The target is the phosphocarrier protein HPr of the phosphotransferase system, from Bacillota.

Target sequence: MVAKKVMLNNREGLHVRPAGLFSNEMQKFLSDVWVCHKEAAVSGKSIMNLIAAGIQCGDEVEIRCSGPDEEEALSRAVELIESGLGEAGGGRV

Starting nanobody, numbered sequentially along the chain: QLQLVESGGGLVQAGGSMRLSCAASRNIADKYAGWHRQAPGKQRELVAKIRGGETYYADSVKGRFTISRDNTKNTVYLQMNSLKVEDTAVYYCAAYEPSSLSAYWGQGTQVTVSS

The two are predicted to dock like this:
């Protein structure tokens, strides 16, 4: 298992569009992907669970990946979040 | 623990077909299984996965590749049809058991598609 903390910078949080992009990209990995916020962990491959997690702009989340391609999955997940998940106001550089 | 051995790779003409096999040293019917590939100079990518009755395929292979398993032989297959030069890569079998957090890789088999 590998994990990394990353901040969500999307101005309206992890809503339908960024959650959909994230979950769709995580389907490209055999490994499990978990998005951990506070004391809750939701599957990074479930758009509905990601939306329901209530993750807001400025929230720090821990991404946990476990499986054969866990390092690739973690790297992609962090890259997606840091790049703003397809939204112009979400990313830092 | 669990050993995975790929076979069936080799040289094939573009437009041809090939079937890869992944033999497991013990029963894998209840595990997640998948095929990855790595072309020269590229990142390793998931090509297909199977979990119970559900399958996933990368967009680049949809409609051309089929993953399946034979539980009587502890074997996972990747049927590759309408092969293209861009399918040239080393293909790796992988298995994952979430309950034990156990992950396994095969050694890989080379597939080369010539035009």

Every structure and effect on binding below is a computed prediction, presumably a reasonable guess, and none has been measured.

## Round 1: Gly34→Val

The nanobody's Gly34, in CDR1, only grazes Leu30 of HPr. Is the Gly34→Val variant predicted to outperform the starting design?

No, it underperforms, and no reliable binding pose emerges. A branched side chain may not fit where glycine had none. The starting design remains the template, the best design so far and the base for the next mutation.

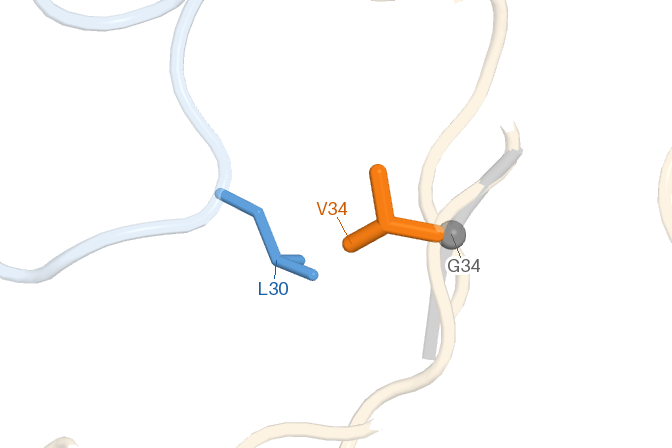
Gly34→Val overlaid on the template's pose near HPr's Leu30, with the old residue in gray, the new one in orange and target residues in blue. These views use one predicted model apiece and draw its polar contacts as dashes; some don't hold up in repeat predictions, and the text doesn't count them.

## Round 2: Ala33→Leu

Next door in CDR1, Ala33 also brushes the target's Leu30. With Ala33→Leu, would you call the result a stronger or weaker binder?

Much stronger, according to the prediction, and this variant becomes the template. Leucine has just as little contact with Leu30, so the contacts don't explain the gain. Perhaps the larger side chain steadies the nanobody's own structure around CDR1.

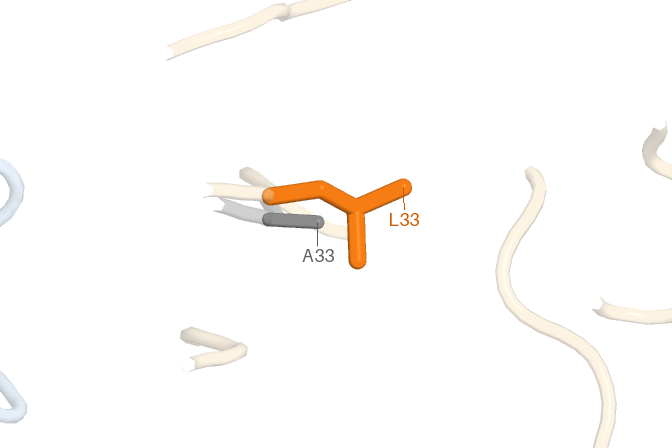
Ala33→Leu, with no target residue close enough to be drawn.

## Round 3: Pro98→Tyr

Pro98, in CDR3, makes marginal contact with HPr's Asp32. If we introduce Pro98→Tyr, should we expect the binder to improve?

No, expect a steep decline. The variant cannot be placed on HPr with any certainty. Proline restricts the backbone, so it may hold CDR3 in a useful shape, or tyrosine may simply be too bulky here.

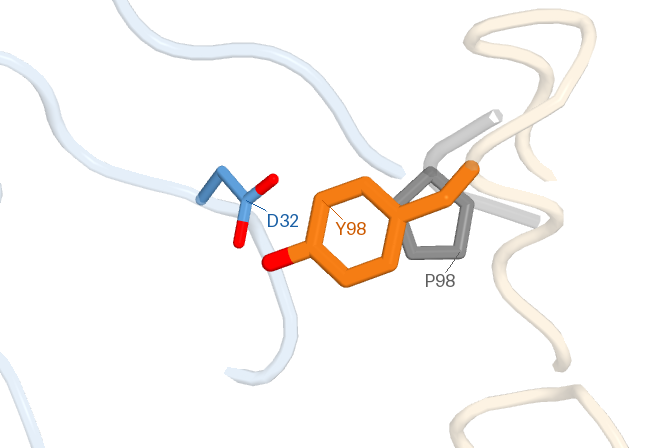
Pro98→Tyr overlaid on the template's pose, beside HPr's Asp32.

## Round 4: Ala103→Phe

Ala103, also in CDR3, rests against Gly67 and Pro68 in a target loop. Is predicted binding lower or higher after Ala103→Phe?

Far lower, and the complex has no dependable pose. The target's glycine lets a small side chain come right up to the loop's backbone, which probably leaves too little room for a phenyl ring.

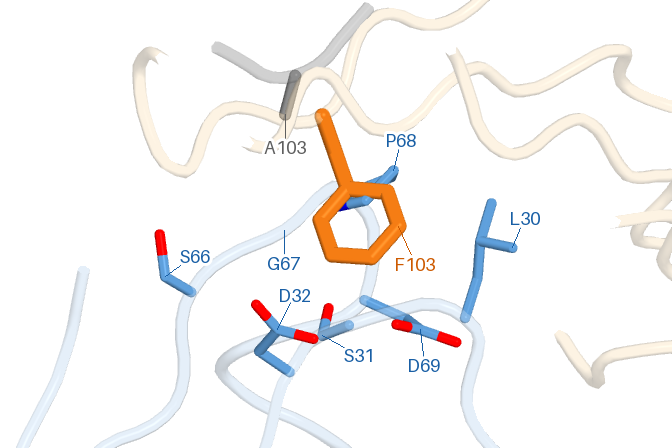
Ala103→Phe overlaid on the template's pose, among HPr residues including Ser66, Gly67, Pro68 and Asp69.

## Round 5: Tyr96→Trp

Tyr96 of CDR3 lies across HPr's Asp32, Ser66, Gly67 and Pro68, hydrogen bonding to Asp32 and the backbone of Ser66. If we make Tyr96→Trp, does binding suffer?

Yes, predicted binding suffers badly, and the pose becomes uncertain. Tryptophan is still aromatic, but it is wider and has no hydroxyl, so it likely cannot reproduce tyrosine's combination of fit and hydrogen bonding.

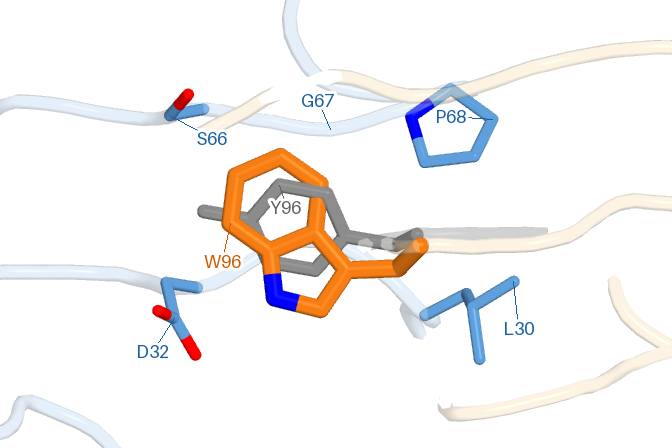
Tyr96→Trp overlaid on the template's pose, with HPr's Leu30, Asp32, Ser66, Gly67 and Pro68.

## Round 6: Tyr32→Glu

The nanobody's Tyr32, in CDR1, leans on the target's Leu30. Is it fair to say that the Tyr32→Glu variant outperforms the template?

No, it is predicted to fall far short, with no convincing pose. An aromatic ring can shield a leucine from water, whereas a carboxylate prefers to stay hydrated. Losing that hydrophobic cover is a plausible cause.

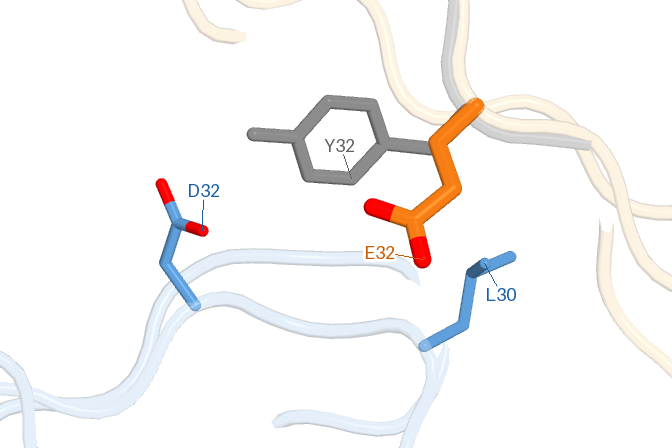
Tyr32→Glu overlaid on the template's pose, near HPr's Leu30 and Asp32.

## Round 7: Lys49→Ile

Lys49, in CDR2, hydrogen bonds to HPr's Gln27 side chain and to the backbone of Gln27 and Phe29. It also rests on the target's Leu30, but sits near a like charge, HPr's Lys45. Does Lys49→Ile make a stronger or weaker binder?

A far weaker one in the prediction, which settles on no clear pose. Isoleucine removes the like charge, but its side chain cannot donate hydrogen bonds. Those bonds appear to outweigh any repulsion.

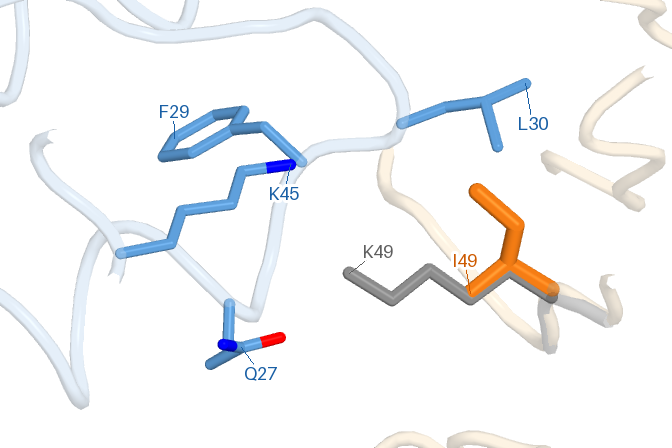
Lys49→Ile overlaid on the template's pose, with HPr's Gln27, Phe29, Leu30 and Lys45.

## Round 8: Lys49→Gln

Lys49→Gln puts a neutral, polar side chain in place of the same lysine, the one bonded to HPr's Gln27 and Phe29. Should we expect an improvement?

No, expect another large drop, again without a trustworthy pose. Glutamine can donate hydrogen bonds, but it is shorter and uncharged. The target's backbone carbonyls here, at the end of a helix, may need both lysine's reach and its positive charge.

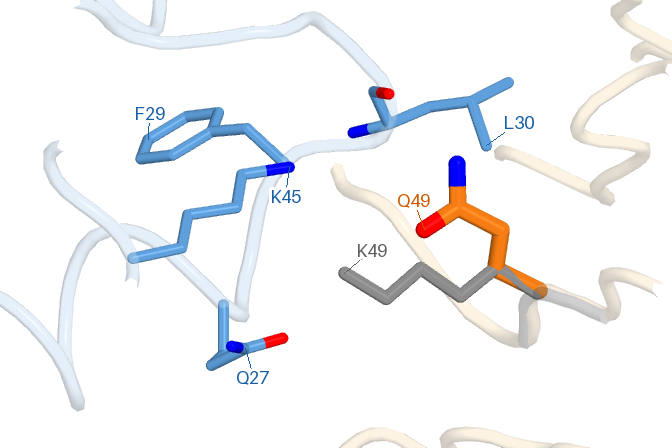
Lys49→Gln overlaid on the template's pose, with HPr's Gln27, Phe29, Leu30 and Lys45.

## Round 9: Asp30→Leu

The nanobody's Asp30 sits in CDR1 and has no consistent contact with HPr. Is modelled binding lower or higher after Asp30→Leu?

Much lower, and the nanobody's placement becomes unreliable. No lost target contact accounts for this. Aspartate often stabilizes turns by bonding to nearby backbone, so the mutation may disturb the shape of CDR1.

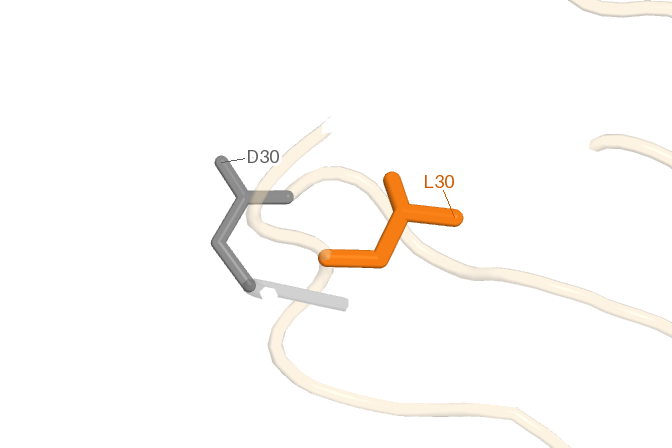
Asp30→Leu overlaid on the template's pose, with no target residue near enough to show.

## Round 10: Ala103→Ser

Ala103→Ser adds a hydroxyl to the CDR3 alanine that sits against the target's Gly67 and Pro68. Does binding suffer?

No, predicted binding actually improves, and Ser103 joins Leu33 in the template. Serine keeps both packing contacts and adds a hydrogen bond to the backbone of Gly67. It seems small enough to fit where phenylalanine could not, while giving the loop's backbone a polar partner.

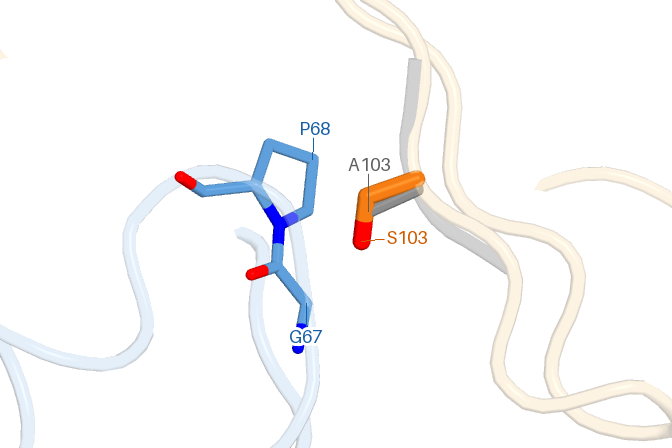
Ala103→Ser beside HPr's Gly67 and Pro68.

## Round 11: Gly34→Ala

Gly34→Ala adds just a methyl group to the CDR1 glycine that skims HPr's Leu30. Can we say that this variant outperforms the template?

No, it is computed to do far worse. Alanine does pack against Leu30, so the contacts alone don't explain the loss. With valine also unfavorable, the position may need glycine's tiny size or its backbone freedom.

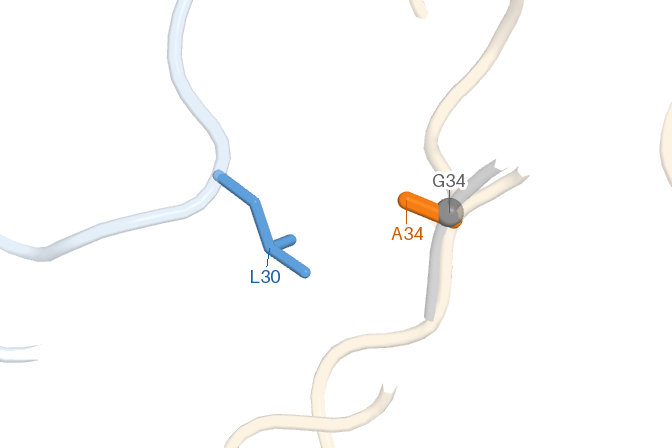
Gly34→Ala beside HPr's Leu30.

## Round 12: Tyr96→Phe

In the current template, Tyr96 covers the target's Asp32, Ser66, Gly67 and Pro68, and hydrogen bonds to both the side chain and backbone of Ser66. Tyr96→Phe removes only its hydroxyl. Would you call the result stronger or weaker?

Far weaker, by prediction. The ring keeps the same neighbors, but the bonds to Ser66 vanish, and the nanobody's Arg51 now sits near a like charge, HPr's Lys45. The missing hydrogen bonds are the likeliest cause, though repulsion may contribute.

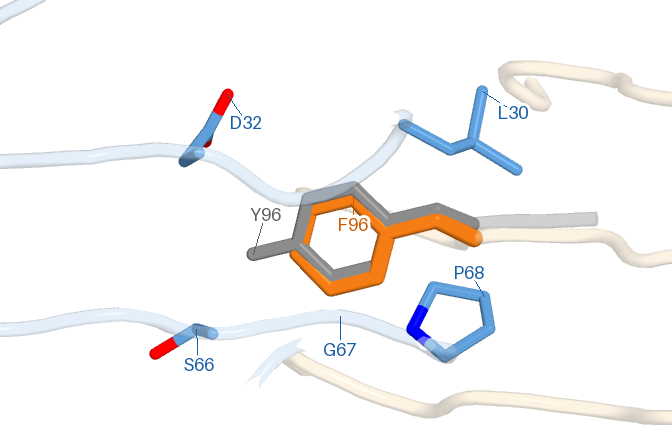
Tyr96→Phe with HPr's Leu30, Asp32, Ser66, Gly67 and Pro68.

## Round 13: Tyr56→Trp

Tyr56, in CDR2, lies against Gln27 and Lys28 on a target helix. If we introduce Tyr56→Trp, should we expect a better binder?

Yes, an improvement is expected, and Trp56 enters the template. It touches the same residues, while Leu46 in the nanobody's framework gains contact with HPr's Leu30. The broader ring probably covers the long glutamine and lysine side chains more fully, and may seat the neighboring surface more snugly.

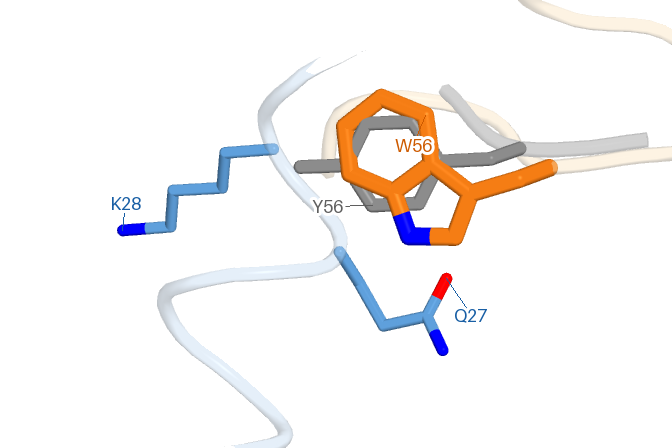
Tyr56→Trp beside HPr's Gln27 and Lys28.

## Round 14: Tyr96→Leu

Tyr96→Leu puts an aliphatic side chain in place of the CDR3 tyrosine that bonds to HPr's Ser66 and lies over Asp32, Gly67 and Pro68. Is predicted binding lower or higher?

Lower by a wide margin, with no well-defined pose. Leucine offers neither the flat ring nor the hydroxyl. Together with the tryptophan and phenylalanine results, this suggests that the site needs a hydroxyl held just where tyrosine holds it.

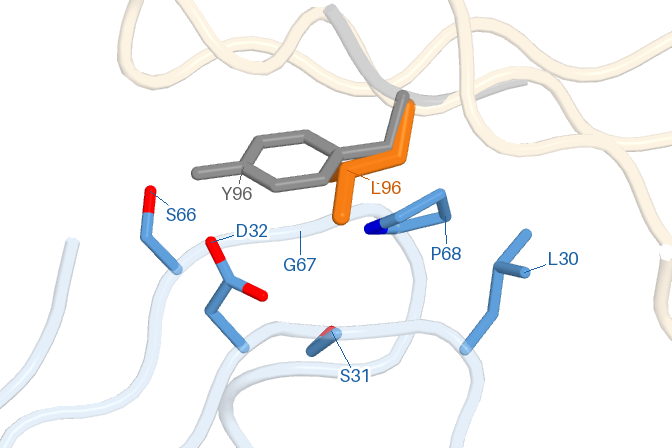
Tyr96→Leu overlaid on the template's pose, among HPr residues including Asp32, Ser66, Gly67 and Pro68.

## Round 15: Trp56→Ala

Trp56→Ala trades the CDR2 ring lying on the target's Gln27 and Lys28 for a methyl group. Does binding suffer?

Yes, modelled binding drops sharply. Alanine keeps no lasting contact with HPr, and the nanobody's Lys49 loses its hydrogen bond to the target's Phe29 backbone. A new bond from Tyr96 to HPr's Asp32 does not compensate. A large ring here seems to supply packing and help keep Lys49 in position.

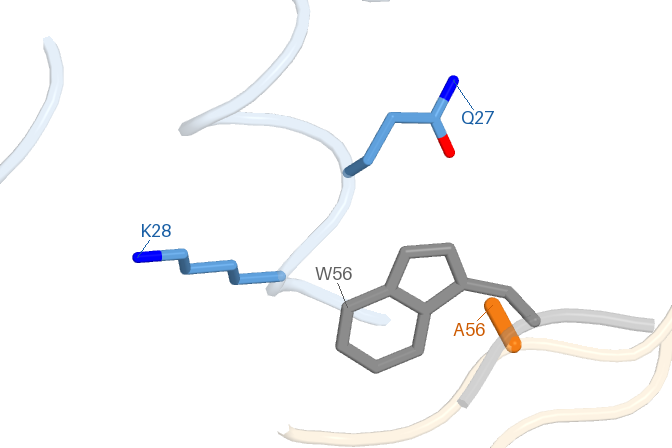
Trp56→Ala with HPr's Gln27 and Lys28.

## Round 16: Leu33→Met

Leu33, in CDR1, makes only glancing contact with the target's Leu30. Does the Leu33→Met variant outperform the template?

No, predicted performance is on par, so the template keeps leucine. Methionine's contact with Leu30 is equally faint. Either sizeable hydrophobic side chain may support the nanobody's structure better than alanine does.

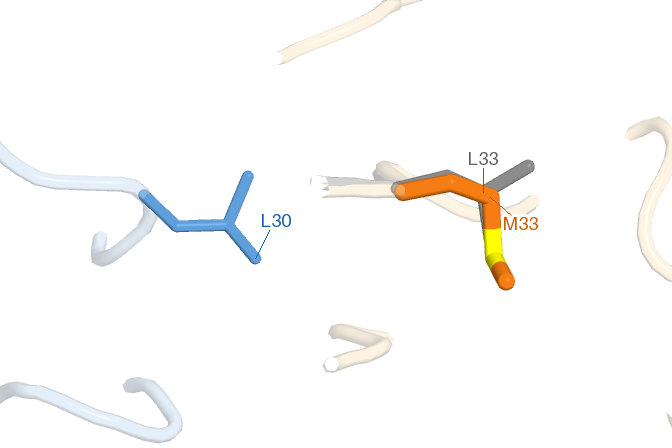
Leu33→Met near HPr's Leu30.

## What HPr wants from a binder

The best design of the series carries Ala33→Leu, Tyr56→Trp and Ala103→Ser. It is predicted to bind far better than the start, and its interface is modelled with confidence.

Final sequence: QLQLVESGGGLVQAGGSMRLSCAASRNIADKYLGWHRQAPGKQRELVAKIRGGETWYADSVKGRFTISRDNTKNTVYLQMNSLKVEDTAVYYCAAYEPSSLSSYWGQGTQVTVSS

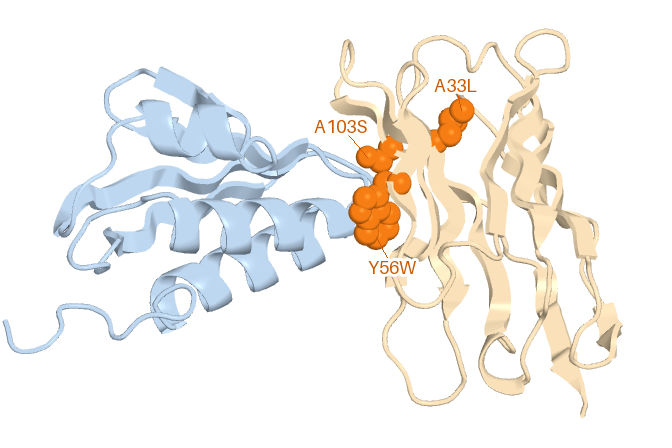
The whole final complex, with HPr in pale blue, the nanobody in pale orange and the side chains that differ from the start as orange spheres.

The predictions favor a binder that holds two stretches of HPr with both packing and hydrogen bonds to the target's backbone. Against the target's Gln27 to Leu30, they favor lysine at nanobody position 49, a large aromatic at 56, with tryptophan ahead of tyrosine, and the ring of Tyr32 over Leu30. Against the target's Ser66 to Pro68, they favor tyrosine at 96, hydroxyl included, and a small residue at 103, with serine ahead of alanine.

The nanobody's framework completes the modelled interface. His36 touches HPr's Leu30 and hydrogen bonds to Asp69, Arg44 forms a salt bridge with HPr's Glu72, and Leu46 lies against the target's Lys28, Phe29 and Leu30. Trp105 bonds to the backbone of HPr's Pro68 and, like Ala94 of CDR3, packs against that proline. None of these nanobody positions is mutated here, so their preferences remain untested.

Residues with little or no target contact matter too: the predictions favor leucine or methionine at nanobody position 33, and keeping Asp30, Gly34 and Pro98. They argue against adding a side chain at 34, putting a bulky ring at 103 or an acid at 32, stripping the ring from 56, and replacing Lys49 or Tyr96, even with chemically similar residues.